Client: A phenylalanine sits between a glycine and a histidine in one loop of my target site, on a phosphoesterase from Bacteroidota.

The target is: MTTIGLLSDTHGFLDQKILHHFEDCNEIWHAGDIGPGNILQLLQKICRVRVVWGNIDDATLRRQIPEVDLFQCEDFKIMMIHIAGKFGSYTPQVKQLIVEHKPEILVCGHSHILKIAQDKKFNVMYLNPGAAGTYGFHTVRTLIKFDVHEHNISNMRIIEMSKFENQAIV

My starting minibinder is: QFNFKAILKYQLRRQEEEFKEFEENMSDEEREQFEEMFKDLIEELEEESENDPEIRRLLERARRLRRRFIRLARRKRRQ

Here is the predicted structure of the unmutated complex.
């Protein structure tokens, strides 16, 4: 059984609440727009981190991590990319990758709007965790946690955090 | 399996709260996002509503929210 902590769009902000919620995770998936600072290093102290870059991430970071991550989690094929387009109407790049690789789960960010839905047309489960950071139009910060066992997803949770009562980690 | 009903309920509550927050100061970009979000959620609720009275109540809430959004969008176009 693999416990996943899923976040996106930190934009340079990470606090103890995120670290606490993810302390029991086996993997952390970050869907991009990480921002400056040591965010990835702090998350890596907990467990393995899978990450893609987002549109605000600089050239140094883009050289170190991929734009698209195609990977296996237990029996699931996962594709993670920061900008996928609109649910059901993906970018041409993402549509092509879905057809070629047939991922079962598509993980993205960018919109700062949490969405969990099955796309029956493309036969993919769409996961966008919303924004974990404080920058943007969102009114609450969000995380997703879930368990994967063989070819089964269970115990999915949406974790809300206040956008305005936060203390950044030094 | 996870509980899709709880997720649909959560997502409707978030849409209601986000719309209330931006109702008076909605940009054109935000308006397009809300229009697509309402359409998507209503379609998901319609697919799940046939034999579940809780889903039917969520669907009626979502349709009322969309009607309110449409009325707001009409006023903004006149201005």
């Amino acid at each position: 059984m693999t416990t996943i902590g899923l976040l996106s769009d930190t934009h340079g902000f990470l606090d103890q609440k995120i670290l606490h919620h993810f302390e029991d995770c086996n993997e952390i998936w970050h869907a991009g727009d990480i921002g400056p600072g040591n965010i990835l290093q702090l998350l890596q102290k907990i467990c393995r981190v899978r990450v893609v870059w987002g549109n605000i991430d600089d050239a140094t970071l883009r050289r170190q991590i991929p734009e698209v991550d195609l990977f296996q989690c237990e029996d699931f094929k996962i594709m993670m990319i920061h900008i996928a387009g609109k649910f059901g109407s993906y970018t041409p790049q993402v549509k092509q990758l879905i057809v070629e690789h047939k991922p079962e789960i598509l993980v993205c960010g960018h919109s700062h709007i949490l969405k969990i839905a099955q796309d029956k047309k493309f036969n993919v489960m769409y996961l966008n965790p919303g924004a974990a950071g404080t920058y943007g139009f969102h009114t609450v910060r969000t995380l997703i946690k879930f368990d994967v066992h063989e070819h089964n997803i269970s115990n999915m949770r949406i974790i809300e955090m206040s956008k305005f009562e936060n203390q950044a980690i030094v | 399996q996870f509980n899709f009903k709880a997720i649909l309920k959560y997502q409707l509550r978030r849409q209601e709260e986000e719309f209330k927050e931006f109702e008076e100061n909605m940009s054109d970009e935000e308006r397009e996002q809300f229009e697509e979000m309402f359409k998507d959620l209503i379609e998901e609720l319609e697919e799940e509503s046939e034999n579940d009275p809780e889903i039917r109540r969520l669907l009626e809430r979502a349709r009322r929210l969309r009607r309110r959004f449409i009325r707001l969008a009409r006023r903004k176009r006149r201005q």

Consultant: Every structure and binding outcome here is a computer prediction, with nothing measured. That phenylalanine is the target's F137. Initially, the binder's first helix runs past target I116, E160 and T139, while its second faces K86, I113, K115 and K120. Each round is compared with the reference, the best design so far.

Client: Substitutions are always in the binder, and I begin with R13->Y and E48->W. R13 has no steady partner, and E48 grazes target K120.

Consultant: The pair is predicted to weaken binding. Neither aromatic finds a lasting contact, and although binder E30 reaches F137, binder E44 loses its salt bridge to K115. Removing an acid near the target's lysines may contribute.

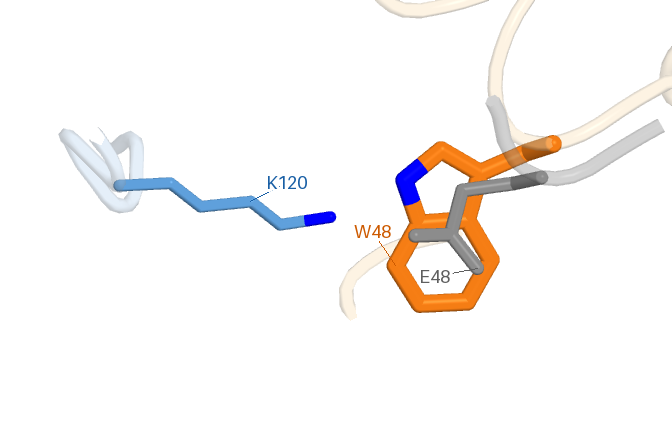
E48->W beside target K120, with the old side chain gray, the new one orange and target residues blue. Throughout, dashed lines are the polar contacts of just the one model drawn; the description keeps to bonds found in a majority of the models.

Client: What about F22->A with Q33->I? F22 rests on target T139, and Q33, in the second helix, on I113.

Consultant: This ranks higher and becomes the reference. A22 gives up T139 and binder E47 loses its salt bridge to K120, but I33 touches both I113 and F137. A branched hydrocarbon plausibly suits those nonpolar neighbors better than an amide, though either substitution could be responsible.

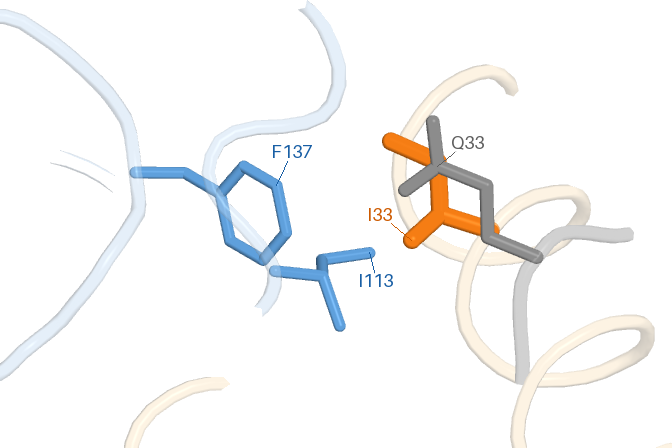
Q33->I with target I113 and F137.

Client: And Q1->S? In the reference, this terminal residue only brushes target I153 and S154.

Consultant: It is predicted to be neutral, so Q1 stays. S1 hydrogen bonds through the backbone with target N152 and I153, as Q1 does in the starting design. Such bonds probably depend little on the side chain.

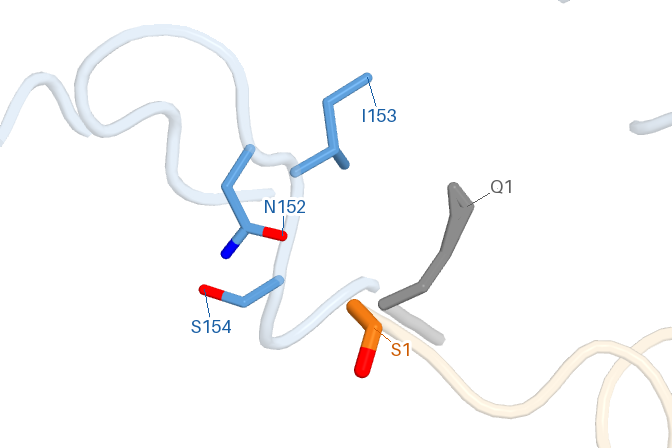
Q1->S near target N152, I153 and S154.

Client: Next are Q11->W and E47->Y. Q11 hydrogen bonds to the backbone of target I116, while E47 skims K120.

Consultant: Predicted binding weakens sharply, and the model cannot place the binder reliably. A bulky indole may be unable to replace a slim amide against the target's strand, but the tyrosine could also be at fault.

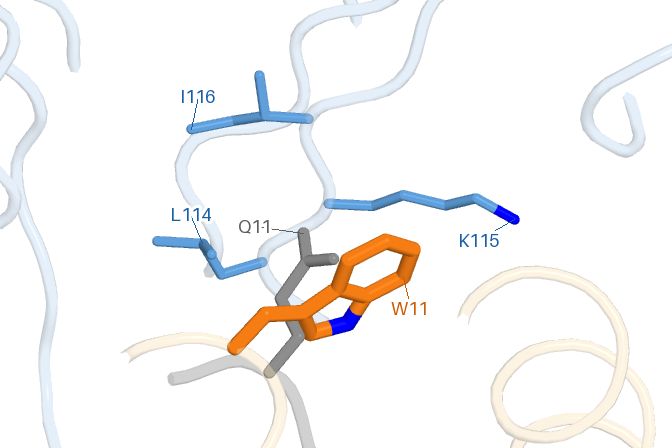
Q11->W with target L114, K115 and I116.

Client: How do R14->H and E48->D fare? R14 hydrogen bonds to target T139, lies against V140 and forms a salt bridge with E160. E48 now pairs with K120.

Consultant: They are computed to be highly unfavorable, leaving no trustworthy pose. Both shorten a side chain in a salt bridge, and histidine is mostly uncharged, so lost reach and charge are reasonable suspects.

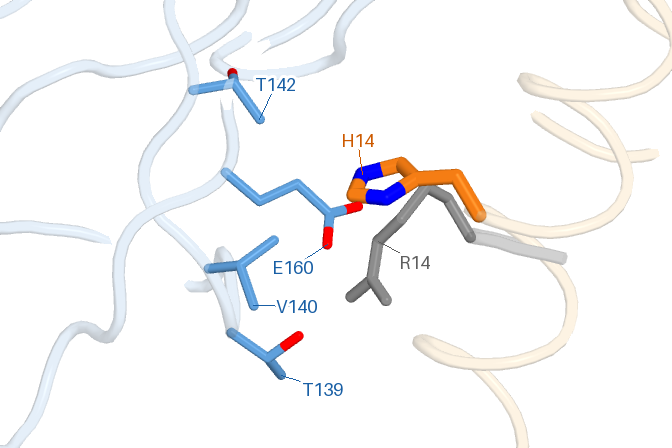
R14->H among target T139, V140, T142 and E160.

Client: Consider R13->Q, I33->E and E47->K. Here R13 forms a salt bridge with target E160, I33 contacts I113 and F137, and E47 is just within reach of K120.

Consultant: The combination ranks far lower. Q13 and K47 have no stable partners, E33 hardly meets I113, and binder E44 and E48 lose their salt bridges to K115 and K120. An acid on a nonpolar patch and a lysine near other lysines both look like mismatches.

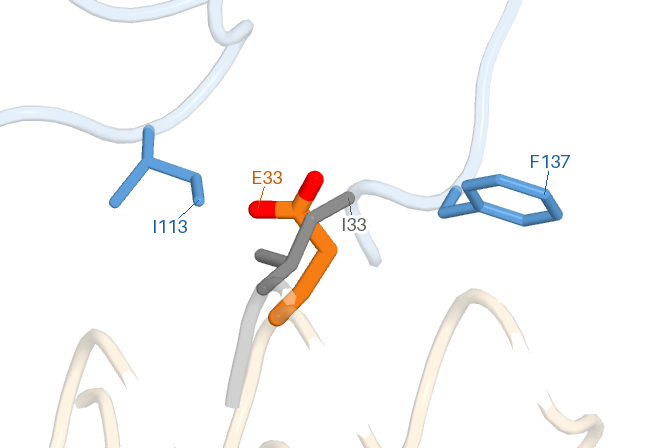
I33->E beside target I113 and F137.

Client: What happens with Q11->M and E18->H? Q11 has its bond to the I116 backbone, and E18 leans on target T139.

Consultant: Expected affinity drops steeply, with no dependable binding arrangement. Methionine, like tryptophan, cannot reproduce glutamine's amide bonding. That suggests Q11 matters, although neither replacement comes alone.

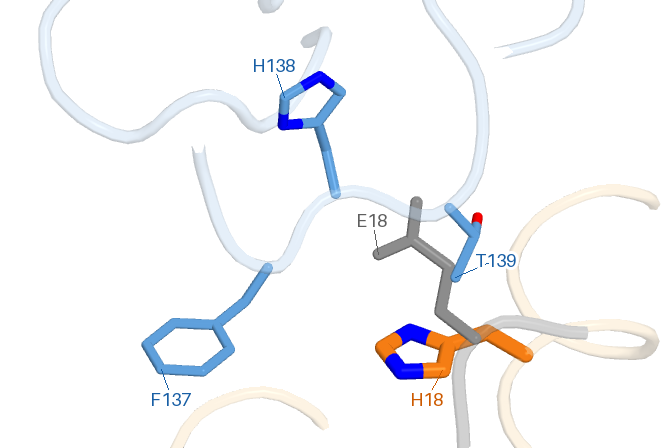
E18->H near target F137, H138 and T139.

Client: Now I33->Y, E36->R and E44->K, all in the second helix. I33 lies on target I113 and F137, while E36 and E44 form salt bridges with K86 and K115, respectively.

Consultant: These are predicted to be strongly deleterious, and the binder's position becomes uncertain. Both charge reversals probably turn attraction to a lysine into repulsion. The tyrosine's share cannot be separated out.

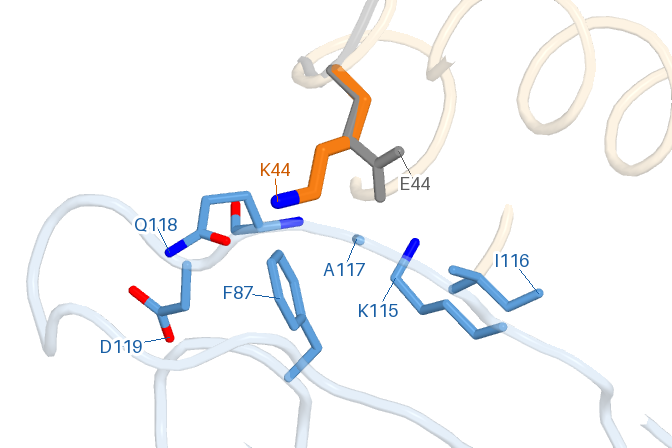
E44->K, laid onto the reference pose, with target F87, K115, I116, A117, Q118 and D119.

Client: What of F4->W alone? F4 starts the first helix and touches target A117.

Consultant: It is expected to enhance affinity and joins the reference. W4 spreads across target I116, A117, Q118 and M125, and binder E47 regains its salt bridge to K120. This gain belongs to one substitution, most likely because the larger ring covers more of the strand surface.

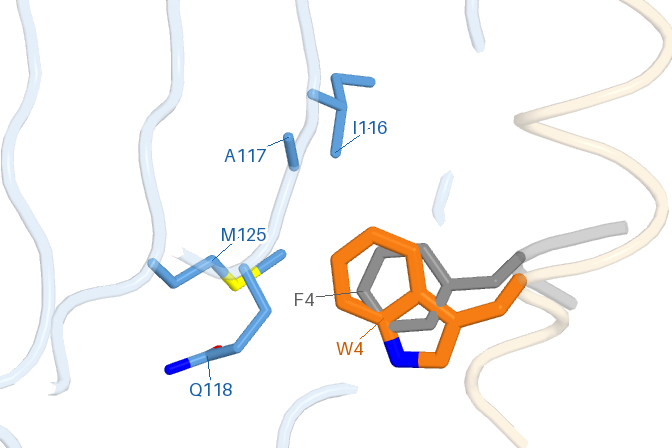
F4->W with target I116, A117, Q118 and M125.

Client: Then E18->I with E44->D? E18 touches and hydrogen bonds to target T139, and E44 pairs with K115.

Consultant: That design ranks much lower. I18 makes no persistent contact, and D44 only grazes A117. Binder D40 takes over K115, while E48 loses K120. Aspartate keeps the charge but may be too short at position 44; the pairing leaves isoleucine's own effect open.

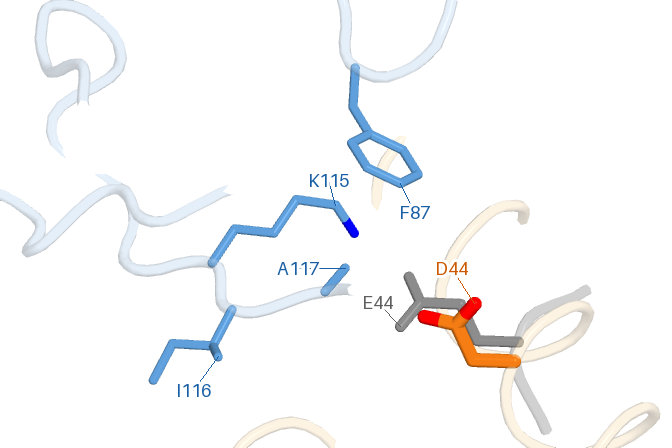
E44->D near target F87, K115, I116 and A117.

Client: How about Q15->H and R68->K, in the first and third helices? Neither original residue holds a target contact.

Consultant: They are computed to be unfavorable. The replacements also stay clear of the target. Binder E18 loses its hydrogen bond to T139 and E30 gains contact with F137, but these indirect shifts offer no clear explanation.

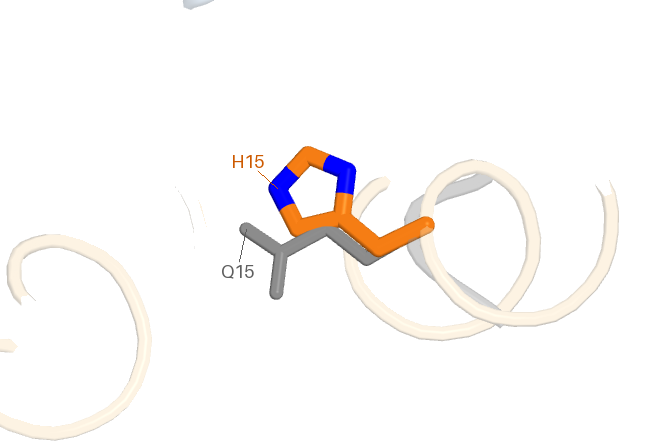
Q15->H, with no target residue close enough to draw.

Client: Take M37->E and E47->D. M37 sits against target I113, and E47 forms a salt bridge with K120.

Consultant: Together they are expected to reduce affinity. E37 keeps I113 and adds a salt bridge to K115, binder E18 bonds to the T139 backbone, and E30 meets F137. However, D47 scarcely reaches K120. The shorter acid, or the cost of placing charge against I113, may outweigh the additions.

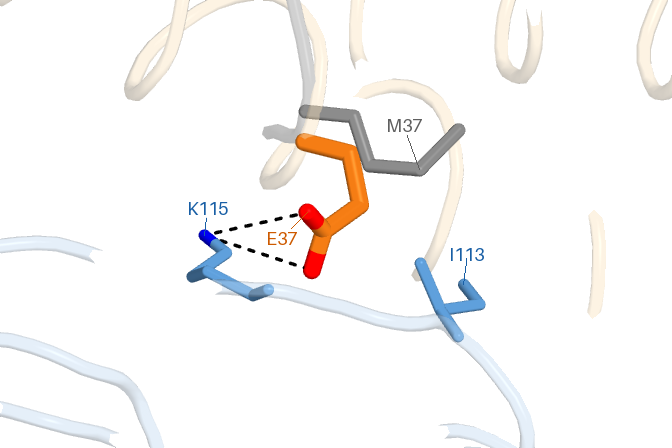
M37->E with target I113 and K115.

Client: And R14->Q, E17->D and N51->G? R14 engages target T139, V140 and E160; the others have no regular partners.

Consultant: These are predicted to weaken binding. Q14 abandons arginine's partners and merely brushes I113 and L114, while D17 and G51 remain unengaged. Binder E18 picks up target H138 and the T139 backbone, apparently too little compensation. As with histidine, losing the long cation beside E160 is a likely cause.

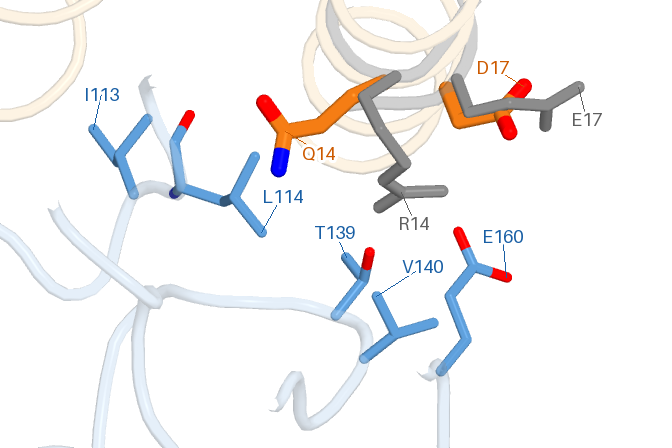
R14->Q and E17->D with target I113, L114, T139, V140 and E160.

Client: What about E18->I, E36->D and D40->S? E18 hydrogen bonds to target T139, E36 pairs with K86, and D40 lightly touches F87 and K115.

Consultant: The set is predicted to be beneficial, and all three enter the reference. I18 nestles against F137 and T139, D36 retains the K86 salt bridge, and S40 hydrogen bonds to K115. Binder M26 and E30 also meet F137, while I33 moves from it to S111 and E47 loses its K120 bridge. Fuller coverage of F137 may help. E18->I also appears in the much poorer design with E44->D, so its company evidently matters.

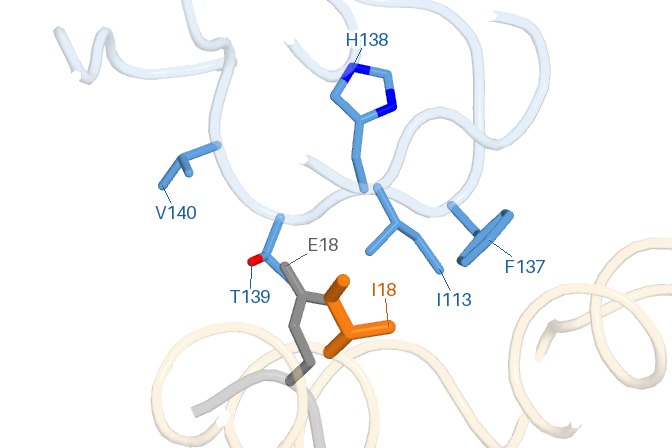
E18->I among target I113, F137, H138, T139 and V140.

Client: Next come Y10->F and K20->E. Y10 lies against target L114, I158 and E160 and hydrogen bonds to E160. K20 has no stable contact.

Consultant: This variant ranks lower. F10 preserves the packing but lacks the hydroxyl that bonds to E160, a plausible cost even though binder E47 recovers K120. E20 makes no lasting contact, yet its reversed charge could also matter.

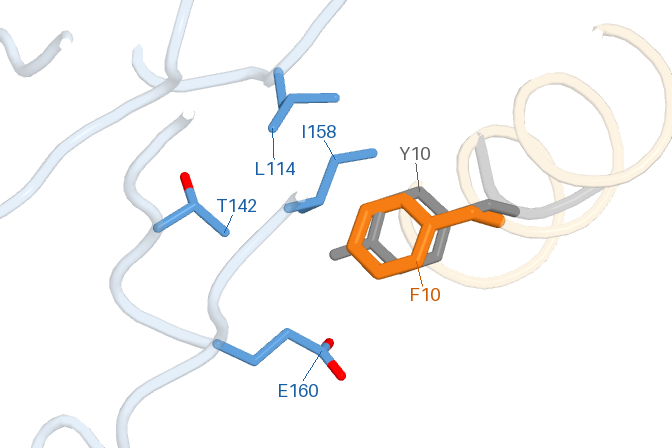
Y10->F with target L114, T142, I158 and E160.

Client: What do I33->T and L41->E do? I33 now rests on target S111, and L41 grazes K115.

Consultant: They are expected to reduce affinity greatly. E41 forms a salt bridge with K115, but T33 only skims I113 and F137, and binder M26 and M37 lose their packing on F137 and K115, respectively. Replacing nonpolar side chains with polar ones probably loosens this face.

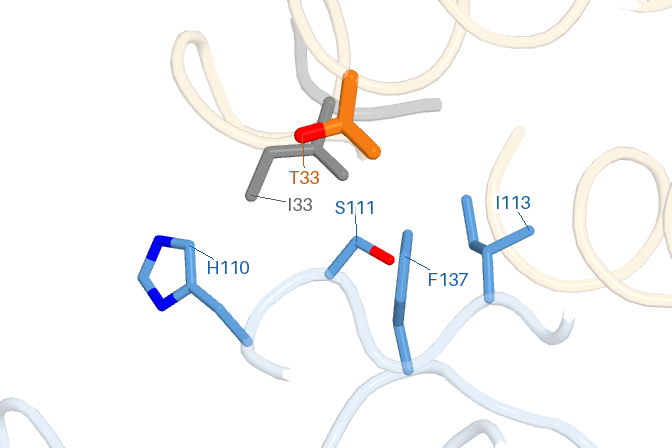
I33->T near target H110, S111, I113 and F137.

Client: And Q1->S, Y10->F and R68->K together? Q1 brushes target I153, Y10 has its packing and E160 hydrogen bond, and R68 has no steady partner.

Consultant: The result is computed to be very unfavorable. S1 grazes S154 and N155, and K68 stays unengaged. F10 keeps I158 and E160 but loses L114 and the hydrogen bond. Binder M26 leaves F137, while E47 regains K120. The missing hydroxyl is again a suspect, though it cannot explain why this drop is larger.

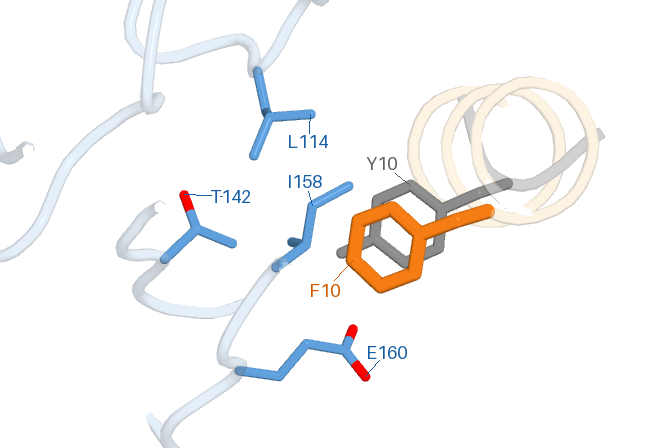
Y10->F beside target L114, T142, I158 and E160.

Client: Which design is best overall?

Consultant: The one carrying F4->W, E18->I, F22->A, Q33->I, E36->D and D40->S. It is predicted to bind far more strongly than the start, with a confidently modelled interface.

Its sequence is: QFNWKAILKYQLRRQEEIFKEAEENMSDEEREIFEDMFKSLIEELEEESENDPEIRRLLERARRLRRRFIRLARRKRRQ

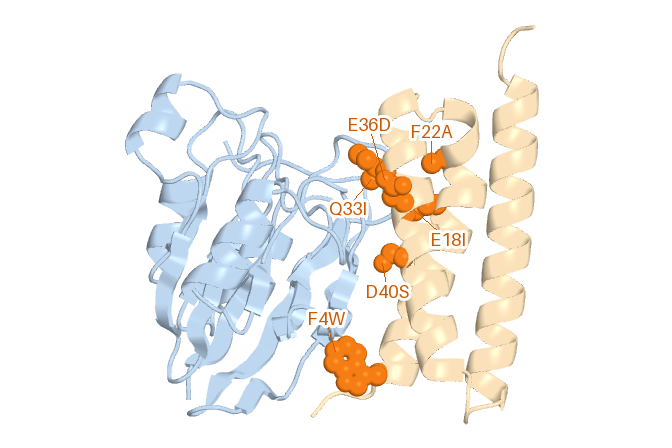
The final complex, with the target pale blue, the binder pale orange and side chains that differ from the start as orange spheres.

Client: So what does this target want from a binder?

Consultant: Along the target's strands, the predictions favor nonpolar coverage: binder F2 on M125, I153 and M156, I7 on I116, and a large aromatic, W4, across I116 to Q118. Tryptophan there is the only gain traced to a single substitution. Nearby, they favor specific polar partners: Q11's amide for the I116 backbone, and Y10's hydroxyl and R14's long cation for E160.

Around target F137, they favor a largely nonpolar cradle of binder I18, A22, M26, E30 and F34, with I33 on S111 and M37 on I113. The target's lysines call for acids of suitable length: D36 or E36 for K86, E44 for K115, assisted by S40's hydroxyl, and E48 for K120.

With the caution that most rounds combine substitutions, the predictions argue against positive charges facing those lysines, shortened acids at binder positions 44, 47 and 48, polar replacements at 33, 37 and 41, and giving up Y10, Q11 or R14.